The starting design was a 122-residue nanobody against a colicin from Pseudomonadota, possibly a single domain of that protein.

Target: MKIPDWLLLALWRSMIGEVYSDIRAVAVSLSEERQLTIRYYLDREPTDFDWESLEVVATNLSAQIGTDKIAHVELECEFSDLPVGKLDFMDGVVYSRREYDMPQ

Starting nanobody: QWQLVESGGGLVQAGGSLRLSCTASGFTVSTFTMGWYRQTAGNEREWVAFINIRGRTHYADSVKGRFTISRDNAKNTVYLQMNSLKPEDTAVYYCAALNFTRGGSESDYVYWGQGTPVTVSS

Predicted structure:
């Protein structure tokens, strides 16, 4: 299943200025029941800061789309130390931090 | 039946102040993320400020330092204090209740008010 272009564009616009270094990736799914899941993968355990950041993204998104396209929004934050290629990106990844060839 | 009613909009000179109010009925404002959005003609709504269920506030960069969102649980009301108003703040302002789930609960995502117009003249 593939993320529609209208959702990708809306998500990218909603994330401008909200991405920070602890976010490894942002993955999404959109079900046929119009449930949107937005997931942060973090390089440390989530705190209230991370949940609040994701709420801001979802708030920004709601300003761009009607309730006829998205009926439910589920937010997820989780720590993972898996290699980025092993992360579950669900229906697609909308942001991925560069993790190869990084300075020490 | 859930309802949000905005008030306090109007015409104001640049540099002036307004206080918007949003009173809820049918639900308790402290159990949802409450927000203010605004929309100019021909543009999408943009978020302005929100206050989460823990009382923490967030602001769009364009209003930071000038606008303050607050909540009065006894009156079931959310406020937006707008200071140092500029002509570019001219918009229809909407109150919203946002319901984000953690763990698969099924609820409506956004409940909107009807809007209150604000005009800032030079």
């Amino acid at each position: 299943m593939k993320i529609p272009d209208w959702l990708l564009l809306a998500l990218w616009r909603s994330m401008i200025g909200e991405v920070y270094s602890d976010i490894r990736a942002v993955a999404v799914s959109l079900s046929e029941e119009r449930q949107l899941t937005i997931r942060y993968y973090l390089d440390r355990e989530p705190t209230d800061f991370d949940w609040e950041s994701l709420e801001v993204v979802a708030t920004n998104l709601s300003a761009q789309i009607g309730t006829d396209k998205i009926a439910h929004v589920e937010l997820e934050c989780e720590f993972s130390d898996l290699p980025v290629g092993k992360l579950d990106f669900m229906d697609g990844v909308v942001y991925s931090r560069r993790e190869y060839d990084m300075p020490q | 039946q859930w309802q949000l009613v905005e008030s306090g909009g109007g015409l104001v000179q640049a540099g002036g102040s307004l206080r918007l109010s949003c009173t809820a009925s049918g639900f308790t404002v402290s159990t949802f993320t409450m927000g203010w959005y605004r929309q100019t003609a021909g543009n999408e709504r943009e978020w302005v400020a929100f206050i989460n269920i823990r009382g923490r506030t967030h602001y769009a960069d364009s209003v930071k330092g000038r606008f303050t969102i607050s909540r009065d649980n006894a009156k079931n009301t959310v406020y937006l204090q707008m200071n140092s108003l500029k002509p570019e703040d001219t918009a229809v302002y909407y109150c919203a209740a946002l319901n984000f789930t953690r763990g698969g609960s099924e609820s409506d995502y956004v409940y909107w008010g009807q809007g209150t117009p604000v005009t800032v003249s030079s």

All structures and outcomes here were computed predictions, and none was measured at the bench. Numbering runs sequentially along each chain, without an antibody scheme.

The binder's CDR2 faced an acidic helical patch formed by target D48, E52 and E55, while its framework residues Y37 and W47 lay around target T59. CDR3 ran along target strand H72 to L75, making backbone hydrogen bonds and setting its F100 and Y109 between strand and helix. Each mutant was compared with the parent, the best design up to that point.

## Mutant 1

R54M, F100G, T101W and R102M were combined. R54 and R102 had formed salt bridges with target D48 and E55 respectively, F100 had packed between helix and strand, and T101 had paired with the strand's backbone. After these swaps, predicted affinity was lower. No reliable pose emerged, and no single swap could be blamed.

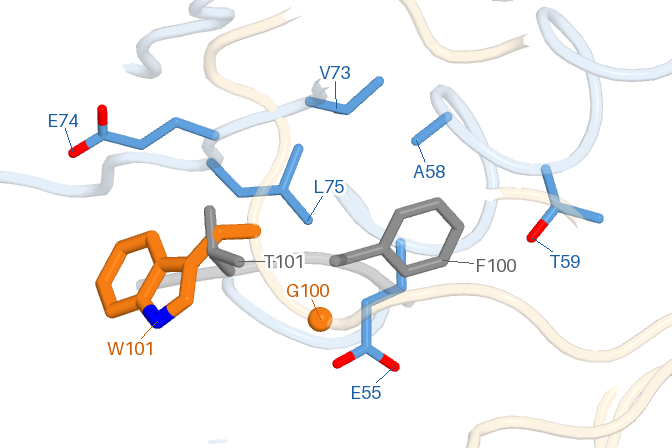
T101W and F100G laid onto the parent's pose near target E55, V73 and L75, with old side chains gray, new ones orange and target residues blue. In every panel, a dashed line is a polar contact in that particular model; a bond that most other predictions lack is treated as absent in the text.

## Mutant 2

R56Y, F100L, T101P and G104L changed a salt-bridge partner of target E52 and CDR3 residues lying along target V73 to L75. The affinity prediction was a decline from the parent, with the pose unresolved. Proline lacks a backbone NH and may have disrupted strand pairing, though it was not tested alone.

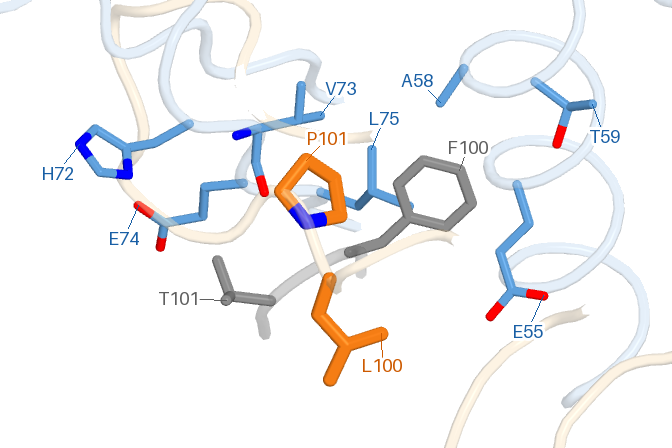
F100L and T101P laid onto the parent's pose beside target E55, A58 and H72 to L75.

## Mutant 3

This mutant carried F50S, F100Y, D108Y and Y109L. F50 and F100 had packed around target E55, D108 had grazed target A71, and Y109 had rested on target S62, I70 and V73. Binding was predicted to be looser than the parent's. The pose was uncertain, leaving lost aromatic packing as only a possible cause.

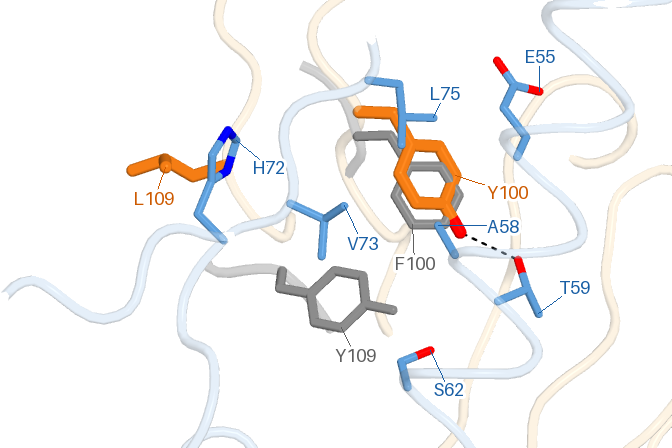
F100Y and Y109L near target E55, S62, V73 and L75.

## Mutant 4

R56K replaced an arginine that packed against target E52 and formed a salt bridge with it. Computed binding was essentially unaltered, and the parent stayed. Lysine kept both interactions, suggesting that either positive side chain could serve.

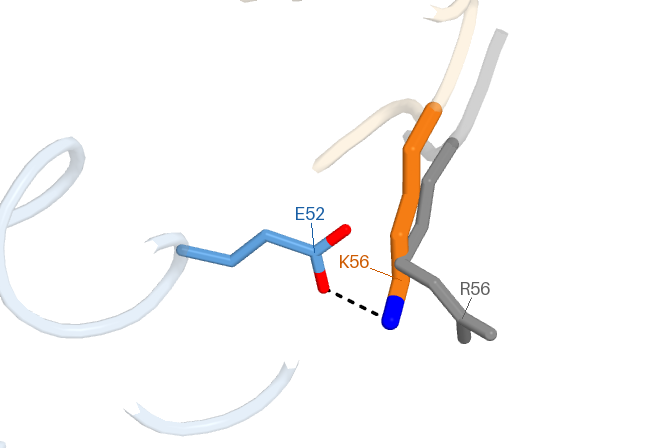
R56K beside target E52.

## Mutant 5

Y109V removed the tyrosine that lay on target S62, I70 and V73 and hydrogen-bonded to the backbone of that serine. With this swap, the nanobody was expected to bind worse. It could not be placed confidently, but valine was probably too short to cover the same surface.

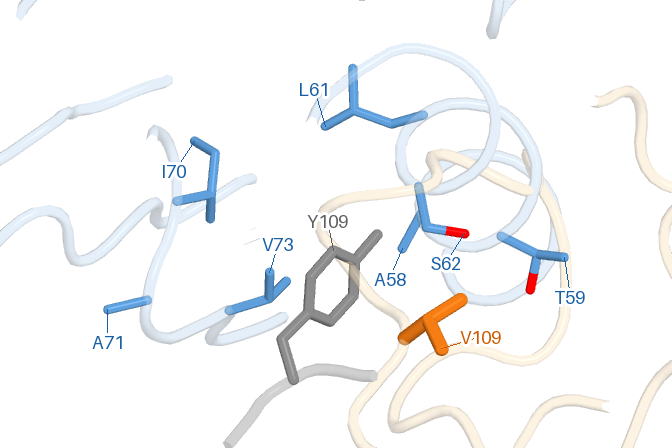
Y109V laid onto the parent's pose near target S62, I70 and V73.

## Mutant 6

N99W enlarged a CDR3 residue that only brushed target V73. After the swap, predicted affinity fell. No dependable pose was available to explain this, though the bulky indole may have disturbed the loop.

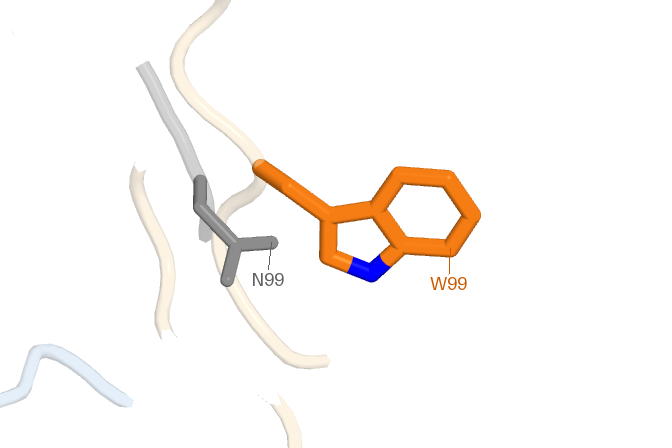
N99W, with no target residue close enough to be drawn.

## Mutant 7

F50Y, N52K, L98Q and Y109M came together. F50 and L98 had touched target T59, N52 had hydrogen-bonded to target E52, and Y109 had covered target I70 and V73. Modelled affinity showed a decline from the parent. The binding geometry was unclear, and the swaps' effects could not be separated.

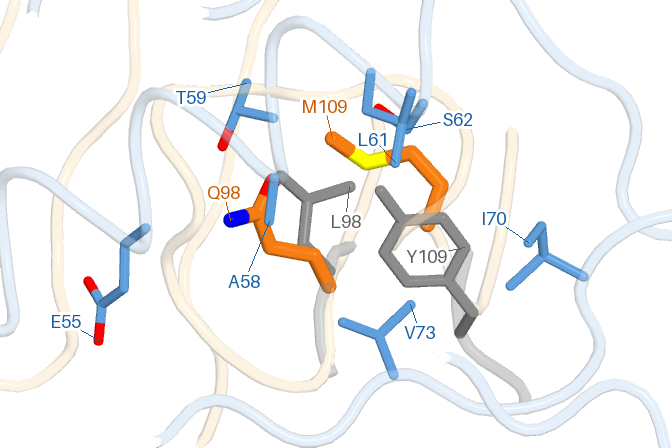
Y109M and L98Q laid onto the parent's pose near target T59, S62, I70 and V73.

## Mutant 8

F50R put a charge in place of the CDR2 ring resting on target E55, V56 and T59. The prediction pointed to a looser binder than the parent. No firm pose resulted. Despite the acids nearby, this spot seemed to favor nonpolar packing.

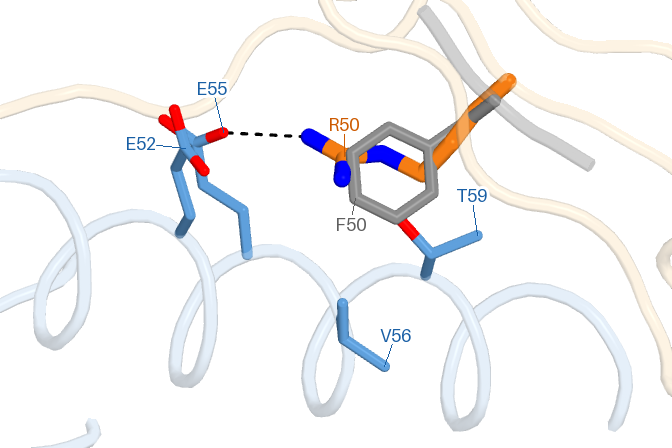
F50R beside target E52, E55, V56 and T59.

## Mutant 9

E106H changed a CDR3 glutamate that leaned on target H72. Computed binding was about the same, and the swap was not kept. Histidine hydrogen-bonded to target Q35 and, through its backbone, to target H72, apparently an even trade.

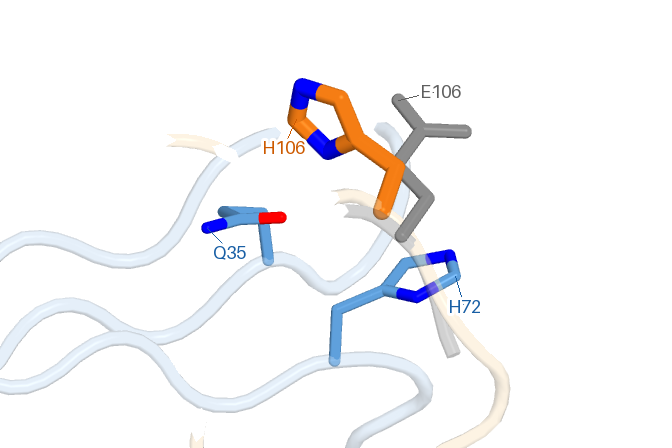
E106H with target Q35 and H72.

## Mutant 10

Y109F removed the hydroxyl that bonded to the backbone of target S62. The mutant was expected to bind about equally well, so the parent stood. F109 packed against target S62, H72 and V73 and paired backbones with target A71, while binder R54, H58 and L98 lost contacts. The hydroxyl appeared dispensable.

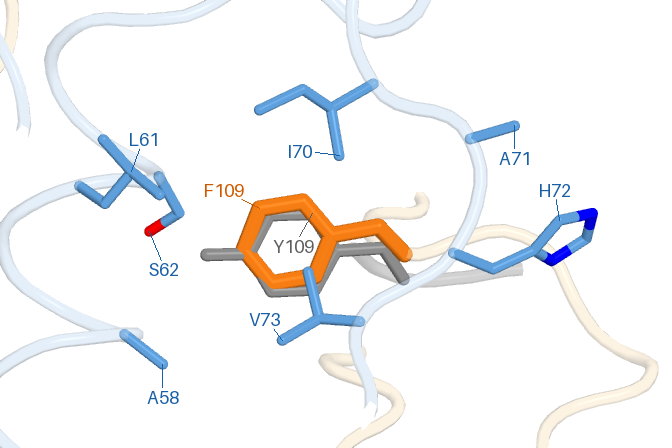
Y109F among target S62, A71, H72 and V73.

## Mutant 11

F100N put a small amide where a ring had nestled among target E55, A58, V73 and L75. Afterward, predicted affinity was lower. The pose was unreliable, but asparagine probably left this largely nonpolar site underfilled.

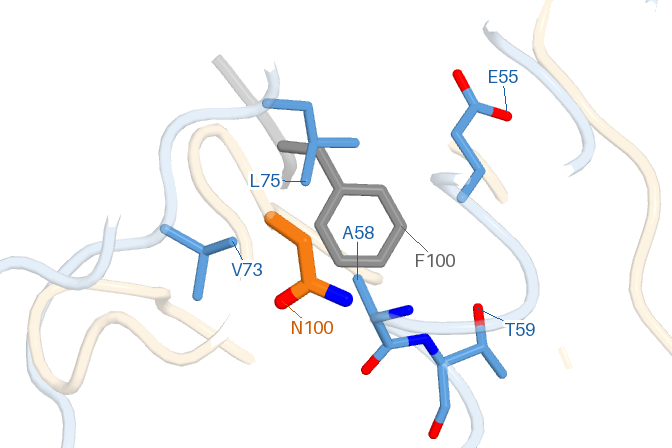
F100N laid onto the parent's pose near target E55, A58, V73 and L75.

## Mutant 12

Y109H exchanged the ring on target S62, I70 and V73 for a smaller, polar one. Modelled affinity showed no real departure from the parent, which was retained. Histidine kept that packing, reached target T67 and hydrogen-bonded to target S62, I70 and A71. Given the phenylalanine and valine results, a flat ring seemed to be what mattered.

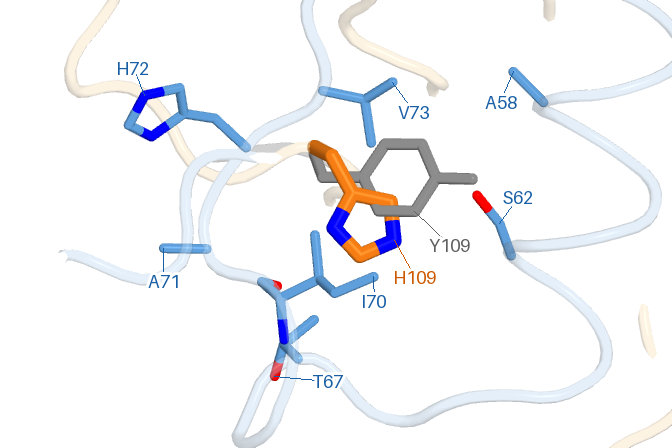
Y109H among target S62, T67, I70, A71 and V73.

## Mutant 13

V110N altered a CDR3 residue in slight contact with target S62 and T67. The binder was predicted to be looser than the parent. No trustworthy pose emerged, and such marginal contacts did not explain the loss.

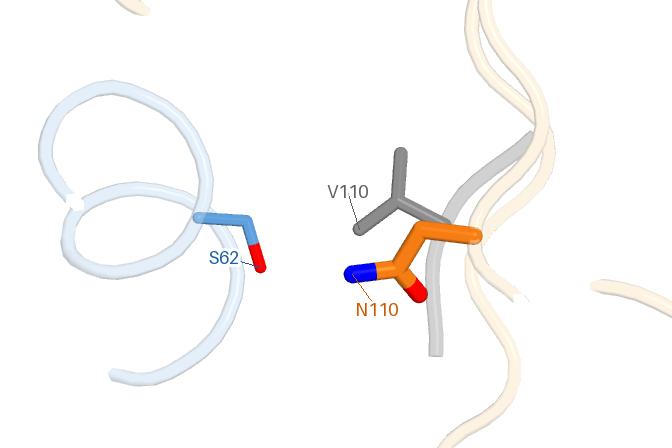
V110N near target S62.

## Mutant 14

I53S replaced a CDR2 isoleucine that had no consistent contact with the target. Computed binding was far tighter, and this mutant became the parent.

S53 hydrogen-bonded to target E55 through both side chain and backbone. Binder T33, Y37 and W47 gained contacts with target T59, T67 and A63 respectively, while binder L98 and Y109 lost some packing. A polar residue probably suited the acidic patch better and let the nanobody settle differently along the helix.

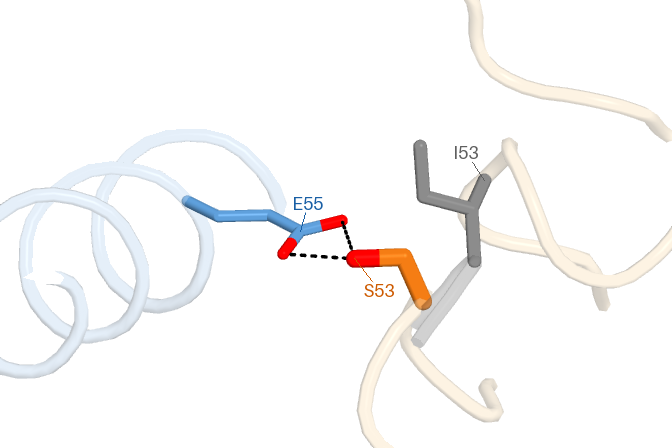
I53S beside target E55.

## Mutant 15

R56Q neutralized an arginine that, in the new parent, formed a salt bridge with target E52 and touched target V56. With this swap, the nanobody was expected to bind far worse. Glutamine still hydrogen-bonded to target E52, but the pose shifted and binder T33 lost its hold on target E55 and T59. Since lysine had been tolerated, the missing charge was the likely cause.

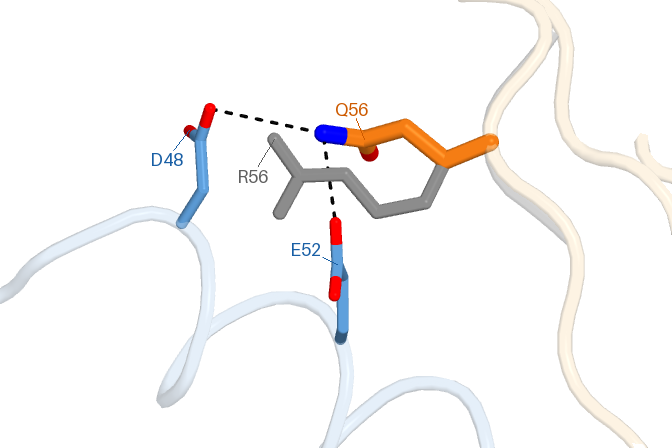
R56Q near target D48 and E52, with the parent laid onto the new pose.

## Mutant 16

D108L replaced a CDR3 aspartate that skimmed target A71 and H72. After the swap, predicted affinity was much lower. Leucine made no lasting contact. Binder T33 and S53 lost hydrogen bonds to target E55, although binder R102 gained a salt bridge there. These distant changes suggested that aspartate had helped shape the loop.

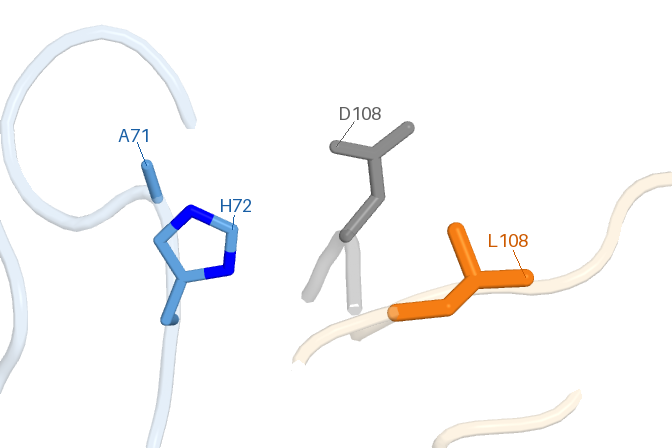
D108L near target A71 and H72.

## Mutant 17

R54F replaced an arginine that paired with target D48 and lay against target E52. Modelled affinity improved on the parent, and the swap was carried forward alongside S53. The ring spread across target D48, W51, E52 and E55. That broader packing apparently outweighed losing the salt bridge and the hydrogen bond from binder W47 to target A63.

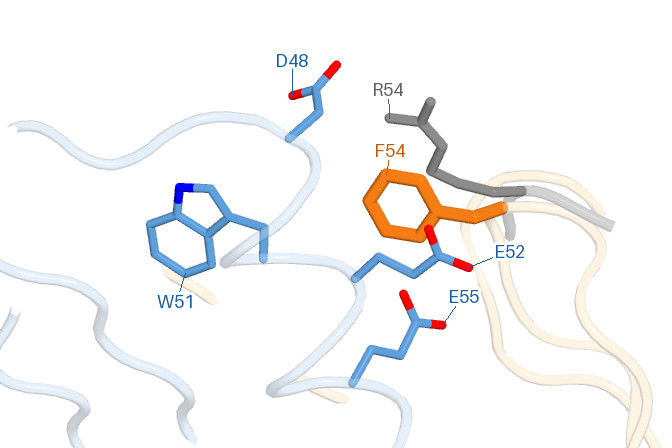
R54F against target D48, W51, E52 and E55.

## Mutant 18

S53R, F54K, H58I and N99V were made together. S53 had bonded to target E55, F54 had covered the acidic patch, H58 had touched target V56 and T59, and N99 had grazed target V73. The binder was predicted to be tighter than the parent and replaced it.

R53 formed salt bridges with target D48 and E55, K54 formed one with target D48, and both packed against target E52. I58 and V99 made only glancing contact, while binder N52 and T101 gained hydrogen bonds to target E52 and H72 respectively. Better charge pairing was a plausible reason, but no swap was isolated.

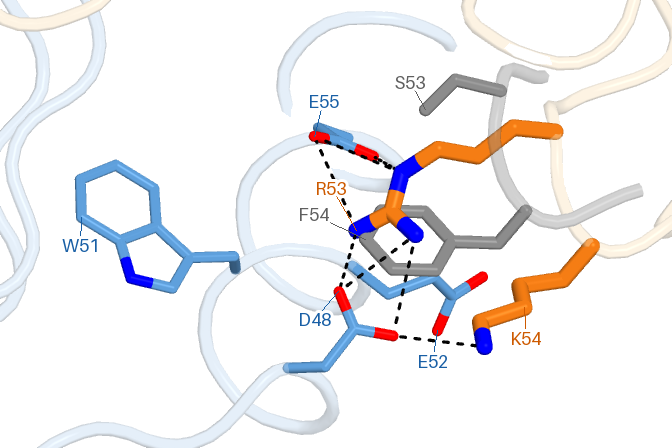
F54K and S53R beside target D48, W51, E52 and E55.

## Overall best design

Mutant 18 ranked highest, with predicted binding far better than that of the start, from which it differed by I53R, R54K, H58I and N99V.

Final nanobody: QWQLVESGGGLVQAGGSLRLSCTASGFTVSTFTMGWYRQTAGNEREWVAFINRKGRTIYADSVKGRFTISRDNAKNTVYLQMNSLKPEDTAVYYCAALVFTRGGSESDYVYWGQGTPVTVSS

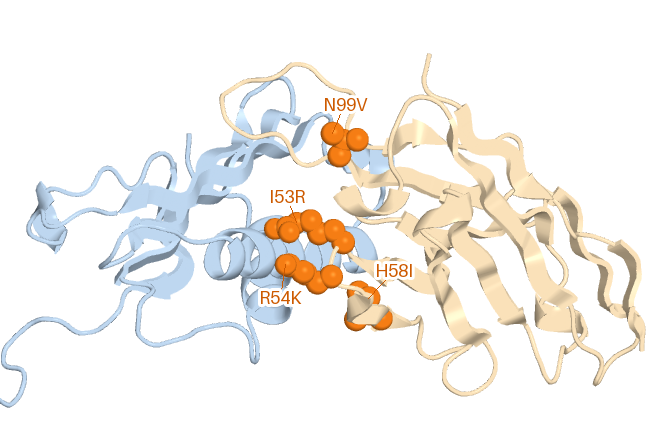
The final complex, with the target pale blue, the binder pale orange and side chains that differ from the start as orange spheres.

## What the target wanted

The predictions favored a polar, positive CDR2 opposite target D48, E52 and E55. Binder position 53 did well with serine or, alongside other swaps, arginine, both engaging target E55. Position 56 favored arginine or lysine, although its salt bridge was absent from the final model. Position 54 accommodated either a broadly packing ring or a positive side chain.

Elsewhere the predictions favored phenylalanine at binder 50 and 100, a flat ring at 109, and a CDR3 backbone around T101 free to pair with target V73 to L75. They argued against charging binder 50, neutralizing 56, or shrinking 100 or 109 to small side chains without rings. Light contact did not make a position safe to change, since binder swaps N99W, D108L and V110N each weakened predicted binding.